# Designing a minibinder against a bacterial transcriptional regulatory protein

The target was a transcriptional regulatory protein from Pseudomonadota, possibly a single domain of it.

Target sequence: MSQSEICPEFERINQVLARVGDRWSVLLVISMARNGASRFNELKHRLGISQRMLSVTLKALERDGLVVRTHYPEIPPKVEYALSEMGLSFHAAVDALGYWAVENLEAIDLARASYDEG

Starting binder: MTIDELMKKPSFRKAMVRILKEEFEKLDNGVSVEEAVYSNAVFGLAVAEYGIDGLKELYEKLKNE

Structure prediction before any mutation:
Amino acid sequence: MSQSEICPEFERINQVLARVGDRWSVLLVISMARNGASRFNELKHRLGISQRMLSVTLKALERDGLVVRTHYPEIPPKVEYALSEMGLSFHAAVDALGYWAVENLEAIDLARASYDEG
Amino acid sequence: MTIDELMKKPSFRKAMVRILKEEFEKLDNGVSVEEAVYSNAVFGLAVAEYGIDGLKELYEKLKNE
């Protein structure tokens, strides 16, 4: 009996929660929430992310339905990435967690220093 | 809510200035932006909001306060 057979809904929830733990997924979501629809090279330069990591991460976000890739028939052709409606709601959850982390940074630093001295 | 809004809180502003100083010092010493973003999630959040160039400009303003 596999782990997935024991807790099937936990595995699906875990996959969703794992997206929150994926640094580049979170940062791409934040970047598009702040800046709106963005081209690939705009995201790459804005975040300092490698082309390979950006490509992999955008595909994963698109597969999860958090990002929509839109092709515009302009000359030259334009492709943009933007948050879907579900992606915007995911951003709201990420945003709340980010605020907590930054608000507690000094306290965490002090706790770490205390631990390392003891 | 944005990092701009959070910067109005003195505790957040102080923490942010410290983080930016530390991470930009790493960049000056050859650490890549990708590596710094990976090692410090708060720096990454700031980069995502402002972009790396915009964030550097913000830091220069803040350290002159």
């Amino acid at each position: 009996m596999s782990q997935s057979e024991i807790c099937p809904e936990f595995e699906r929830i875990n996959q969703v929660l794992a997206r929150v733990g994926d640094r580049w997924s979170v940062l791409l979501v934040i970047s598009m929430a702040r800046n709106g629809a963005s081209r690939f090279n705009e995201l790459k330069h804005r975040l300092g992310i490698s082309q390979r990591m950006l490509s992999v991460t955008l595909k994963a976000l698109e597969r999860d339905g958090l990002v929509v890739r839109t092709h515009y028939p302009e000359i030259p052709p334009k492709v943009e990435y933007a948050l879907s409606e579900m992606g915007l709601s995911f951003h709201a959850a990420v945003d709340a967690l980010g605020y907590w982390a930054v608000e507690n940074l000094e306290a965490i630093d002090l706790a770490r220093a205390s631990y390392d001295e003891g | 809510m944005t990092i701009d809004e959070l910067m109005k809180k003195p505790s957040f502003r102080k923490a942010m200035v410290r983080i930016l100083k530390e991470e930009f010092e790493k960049l000056d010493n050859g650490v890549s932006v990708e590596e710094a973003v990976y090692s410090n999630a708060v720096f990454g959040l700031a980069v995502a909001e402002y972009g790396i160039d915009g964030l550097k400009e913000l830091y220069e303003k803040l350290k002159n306060e």

Nothing was measured at the bench, and every structure and binding outcome below is a computed prediction.

Candidate 1. Changing the binder's Glu5 to Val, Arg18 to Glu and Ala48 to Leu yielded a design predicted to grip the target less firmly than the parent sequence. It could not be placed reliably and was dropped. Ala48, in the fourth helix, had rested against the target's Leu27 and Ile30, where leucine may have been too bulky, though the other changes could share the blame.

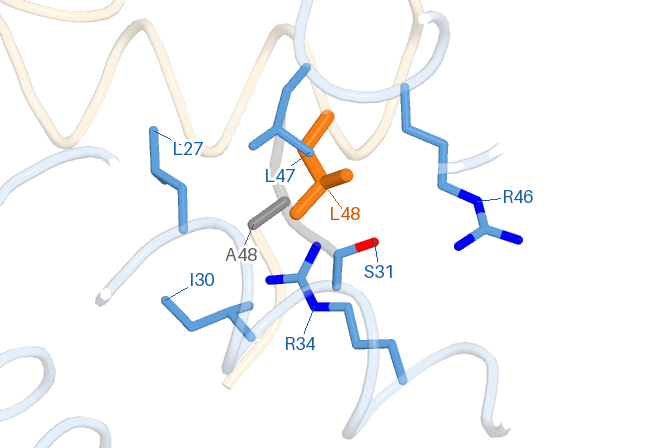
Ala48 to Leu near the target's Leu27 and Ile30, with the old side chain gray, the new one orange and target residues blue. Throughout, dashed lines are the polar contacts of just the one model drawn; only those that persist from model to model count as bonds in the text.

Candidate 2. With Thr2 to Ile and Tyr38 to Gly, predicted binding was tighter, and both were carried forward. In the first helix, Thr2 had only grazed the target's Arg34, whereas isoleucine settled against its Gly98. A helical glycine leaves room that a neighbor's nonpolar side chain can fill. Position 38 kept its backbone hydrogen bond to the target's Arg23, which needed no tyrosine ring. Neither change was tested alone.

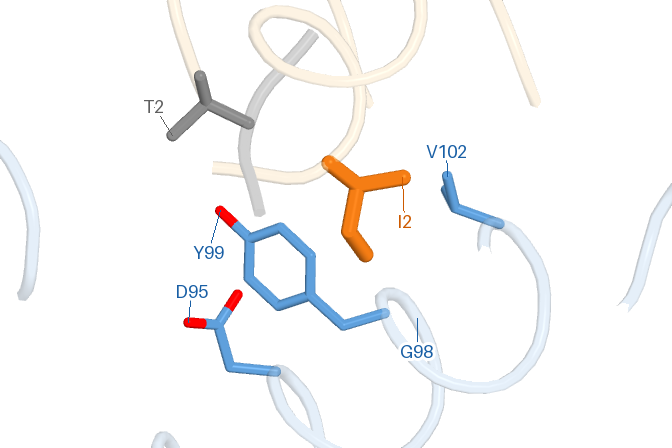
Thr2 to Ile near the target's Gly98 and Tyr99, with the old binder laid onto the new pose.

Candidate 3. Glu34 to Ser, Val37 to Ile and Gly38 to Val lowered the binder's predicted potency, and the parent sequence stayed. In the third helix, Glu34 had hydrogen-bonded to the target's Ser50 and touched its Trp24 and Met53, while Val37 lay against its Arg23 and Trp24. Lost reach or added bulk might have hurt, but no dependable pose emerged to show which.

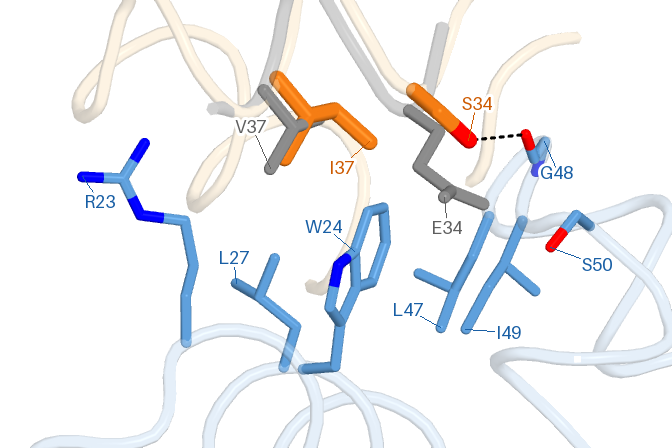
Glu34 to Ser and Val37 to Ile near the target's Arg23, Trp24 and Ser50.

Candidate 4. Gly38 to Ser and Val47 to Ile left predicted binding about the same and were not kept. Isoleucine met the target's Leu47 as valine had, preserving a nonpolar pairing. Ser38 only brushed the target's Arg23, losing the backbone hydrogen bond at no evident net cost.

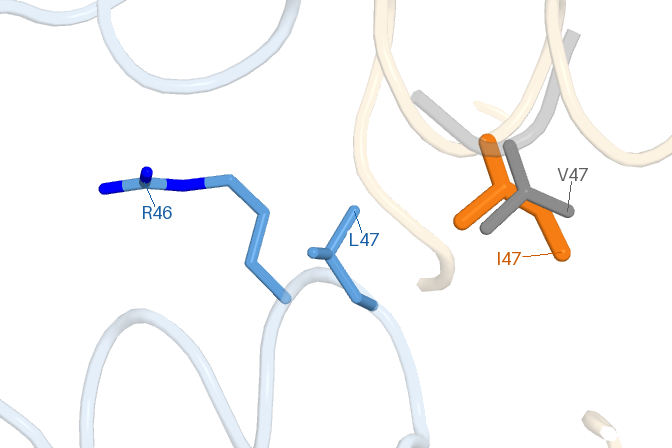
The binder's Val47 to Ile beside the target's Arg46 and Leu47.

Candidate 5. Glu34 to Val, Val37 to Gln and Gly38 to Trp gave a far weaker predicted grip, with no credible pose, and were discarded. Valine could not supply Glu34's side-chain hydrogen bonding, and glutamine put a polar group where Val37 had met the target's Trp24. Either might have mattered, as might the large ring at 38.

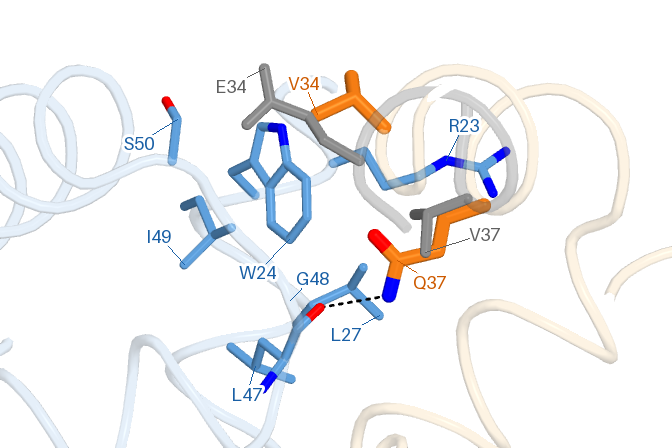
Glu34 to Val and Val37 to Gln near the target's Arg23, Trp24 and Leu27.

Candidate 6. The variant with Glu5 to Asn, Val47 to Lys and Ala48 to Thr was predicted to bind far more weakly than the parent sequence and was set aside. No position on the target was convincing. Val47 and Ala48 had covered the target's Leu47, Leu27 and Ile30, so charge and polarity probably suited that greasy surface poorly. Glu5 had also been leaning on the target's Tyr99.

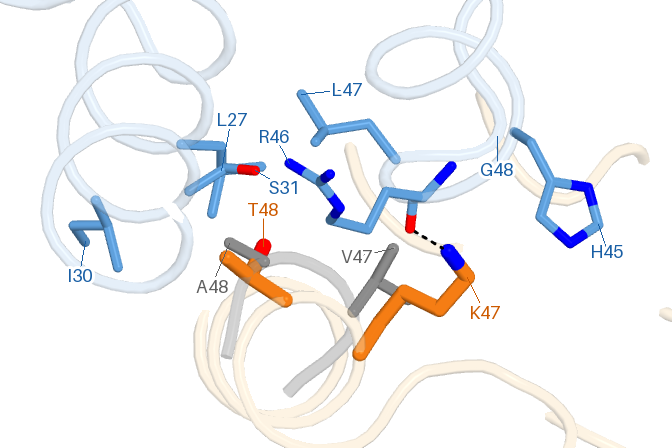
Val47 to Lys and Ala48 to Thr facing the target's Leu27, Ile30 and Leu47.

Candidate 7. Asp4 to Glu, Val17 to Ala and Glu34 to Asp rendered the binder more potent in the model, and this became the parent sequence. Position 4 kept its salt bridge to the target's Arg34, and position 17 had no lasting contact either way. The shorter Asp34 traded hydrogen bonds with the target's Ser50 for one with its Trp24. Nearby, the binder's Val33 gained contact with that tryptophan, and Val37 with the target's Leu27. This suggested a closer fit, though no change was isolated.

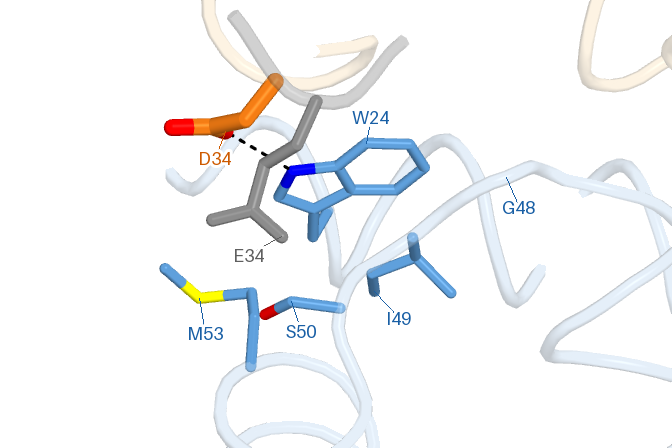
Glu34 to Asp near the target's Trp24 and Ser50.

Candidate 8. Ile2 to Asn and Gly38 to Ser came out far worse for predicted binding, gave no trustworthy pose and were rejected. Since Ser38 had been tolerated in candidate 4, suspicion fell on Asn2, a polar amide replacing the hydrocarbon that had covered the target's Gly98.

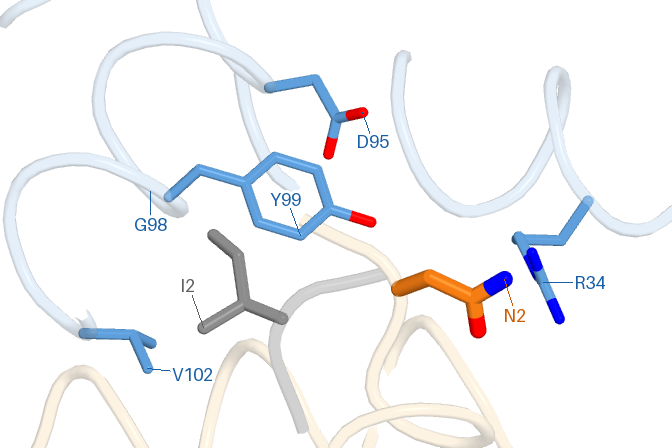
Ile2 to Asn near the target's Gly98, Tyr99 and Val102.

Candidate 9. Val33 to Pro and Gly38 to Ser yielded a binder expected to hold less firmly, so the parent sequence stood. Proline still touched the target's Gly48 but no longer its Trp24. Asp34 also lost its hydrogen bond to that tryptophan, and Val37 left the target's Leu27. New hydrogen bonds, from Ser38's backbone to the target's Arg23 and from Asp34 to its Ser50 backbone, apparently did not compensate.

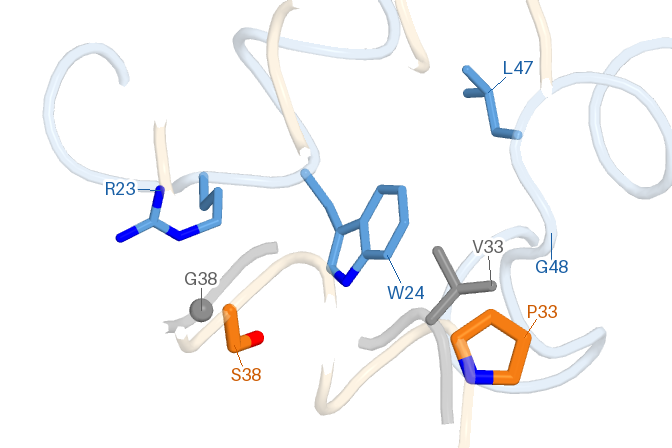
Val33 to Pro and Gly38 to Ser near the target's Arg23, Trp24 and Gly48.

Candidate 10. The Glu49 to Leu variant bound more tightly than the parent sequence in the prediction and replaced it. Glu49, in the fourth helix, had made a backbone hydrogen bond to the target's Arg34. Leucine instead lay against the target's Ile30, probably extending the nonpolar patch begun by Ala48. The binder's Met1 also shifted toward the target's Asp95. Here a single change earned the credit.

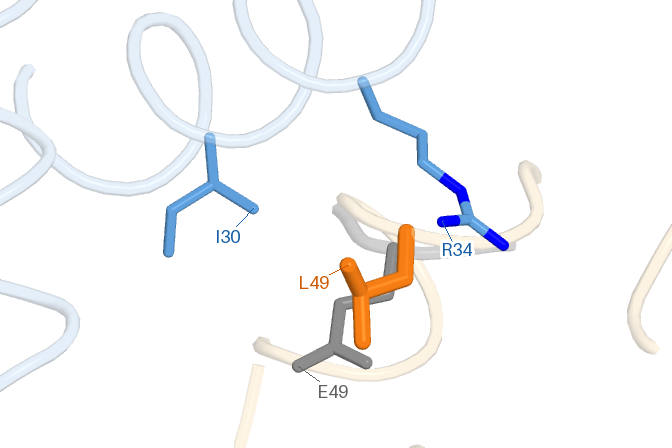
Glu49 to Leu beside the target's Ile30 and Arg34.

Candidate 11. Gly38 to Asp and Gly51 to Tyr sharply reduced predicted potency and were abandoned. The glycines had only skimmed the target's Arg23 and Arg46, respectively, and the variant had no reliable pose, so contacts explained little. Gly51 sat in a loop that may have needed its flexibility.

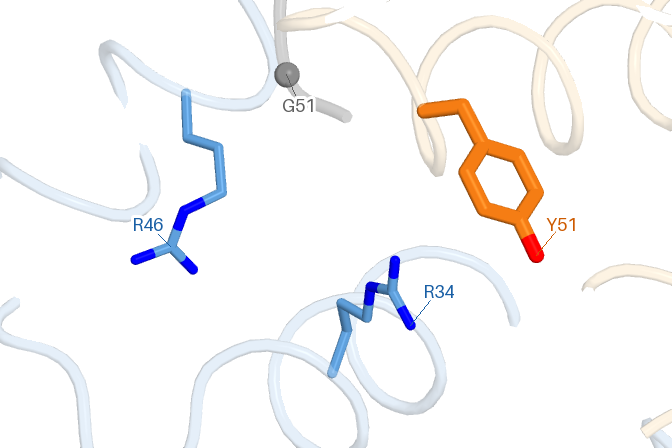
Gly51 to Tyr near the target's Arg34 and Arg46, with the variant laid onto the earlier design's pose.

Candidate 12. Leu6 to Asp alone was far worse for predicted binding and was not retained. Leucine had made slight contact with the target's Val102, while aspartate made no stable contact, and neighboring Glu5 lost the target's Tyr99. The penalty seemed large for so light a touch, so leucine may also have held the first helix in place.

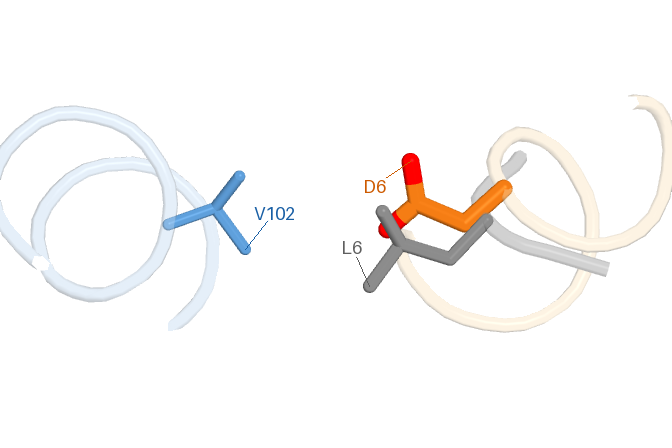
Leu6 to Asp beside the target's Val102.

Candidate 13. Met1 to Ala gave a binder predicted to grip about as firmly as the parent sequence, which was kept. Methionine had lain against the target's Ile30 and Asp95, whereas alanine made a backbone hydrogen bond to its Tyr99. A long side chain at this terminus appeared dispensable.

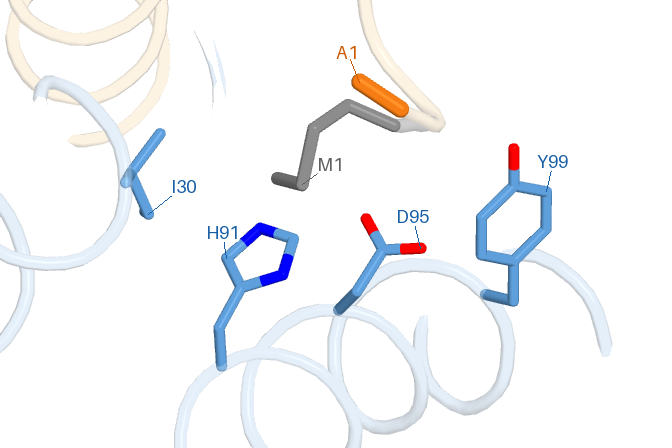
Met1 to Ala near the target's Ile30, Asp95 and Tyr99.

Candidate 14. With Asp34 to Ser and Ser39 to Thr, modelled binding was far weaker, and both were dropped. In the parent sequence, Asp34 had both a salt bridge to the target's Arg23 and a hydrogen bond to its Trp24. Serine merely touched the tryptophan, and the binder's Val33 lost contact with it. Position 39 had no regular partner either way, so the missing carboxylate was the likelier cause.

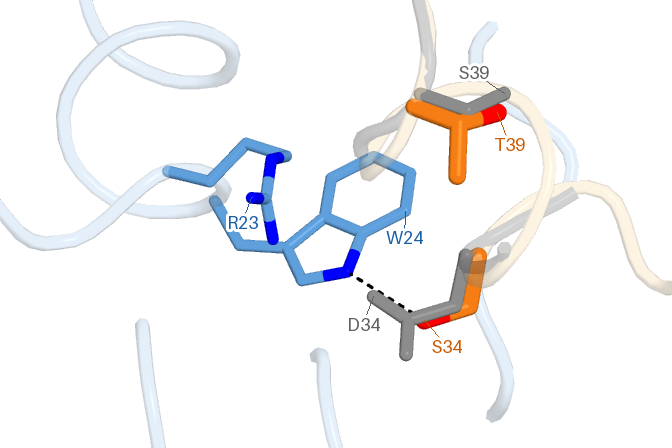
Asp34 to Ser and Ser39 to Thr near the target's Arg23 and Trp24.

Candidate 15. Met1 to Ala, Glu4 to Asp and Val47 to Leu raised predicted potency, and all were carried forward. Ala1 again bonded to the target's Tyr99, Asp4 kept the salt bridge to its Arg34, and the new leucine still met its Leu47. The binder's Leu49 and Ile52 gained packing against the target's Arg34 and Arg46, respectively. Because Ala1 alone had been neutral, the gain probably involved position 4, position 47 or the combination.

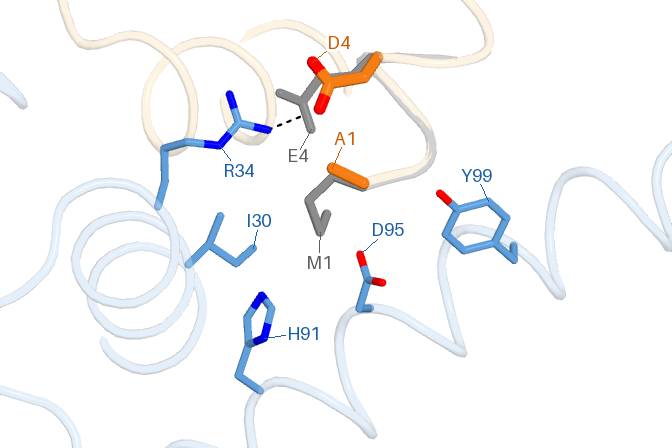
Met1 to Ala and Glu4 to Asp near the target's Arg34, Asp95 and Tyr99.

Candidate 16. Asp4 to Glu, Gly38 to Val and Leu49 to Lys fared far worse in predicted binding, left the pose uncertain and were discarded. Glu4 had served in earlier parent sequences, making it an unlikely culprit. Lysine put a positive charge where leucine had covered the target's Ile30 and Arg34, plausibly repelling the arginine. Val38 may also have contributed.

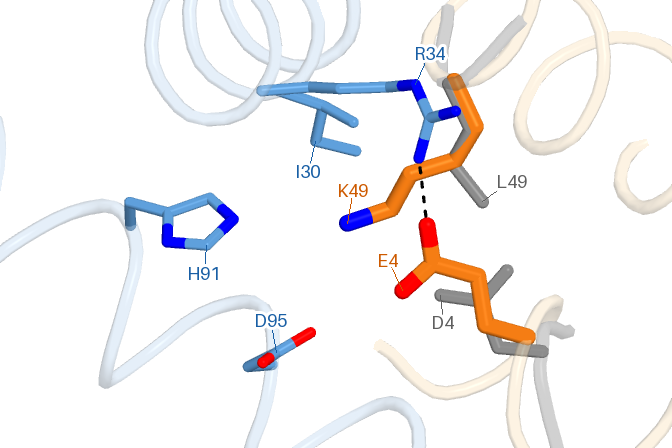
Leu49 to Lys and Asp4 to Glu near the target's Ile30 and Arg34.

Candidate 17. Val33 to Ile, Leu45 to Ala and Leu49 to Val yielded a much looser predicted grip, so the parent sequence remained. Ile33 kept valine's contacts with the target's Trp24 and Gly48, but both shortened side chains lost touch with its Ile30. The binder's Ala1 and Ile2 also lost their contacts with the target's Tyr99 and Gly98, although Glu5 gained a hydrogen bond to Tyr99. Uncovering Ile30 was a plausible cause.

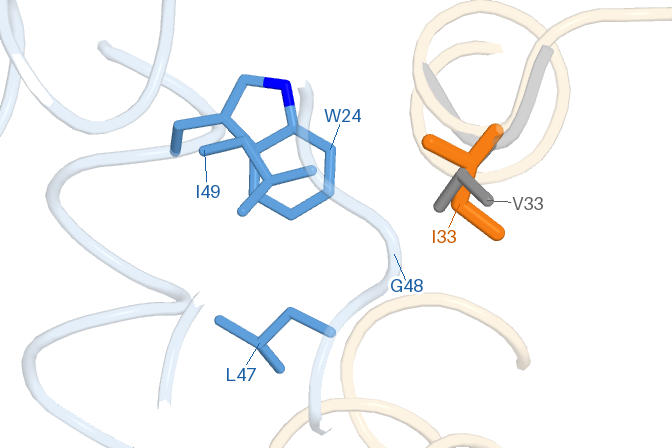
Val33 to Ile beside the target's Trp24 and Gly48.

Candidate 15 was the best design overall, with a confidently modelled interface and far better predicted binding than the starting binder.

Final sequence: AIIDELMKKPSFRKAMARILKEEFEKLDNGVSVDEAVGSNAVFGLALALYGIDGLKELYEKLKNE

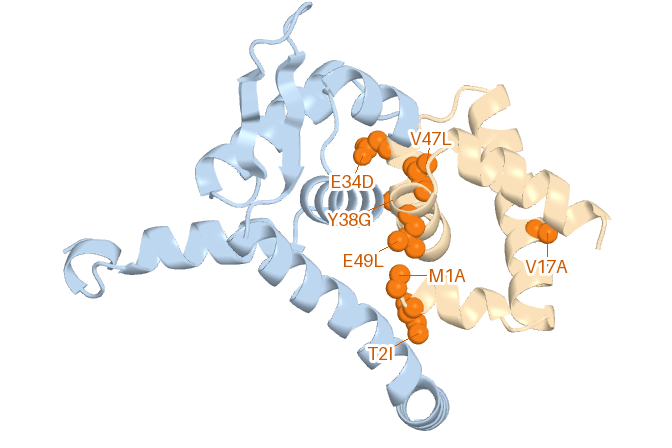
The final complex, with the target pale blue, the binder pale orange and side chains that differ from the start as orange spheres.

The predictions favored nonpolar cover for the target's Leu27, Ile30 and Leu47. On the binder, that meant a small alanine at 48, leucine at 49 and an aliphatic residue at 47, with Ile52 pairing backbone to backbone with the target's Arg46. Around the target's Trp24, they favored valines at 33 and 37 and an acid at 34, where aspartate reached both the tryptophan and the target's Arg23.

In the binder's first helix, they favored nonpolar Ile2 and Leu6 against the target's Gly98, Tyr99 and Val102, with Glu5 resting on Tyr99 and either acid at 4 bridging to the target's Arg34. Position 1 could be small.

The clearest thing to avoid was aspartate at binder position 6. Other warnings came from combined changes and were less certain: polar residues at 2 or 37, lysine at 47 or 49, larger residues at 48, valine at 49, proline at 33, loss of the acid at 34, and replacement of Gly51.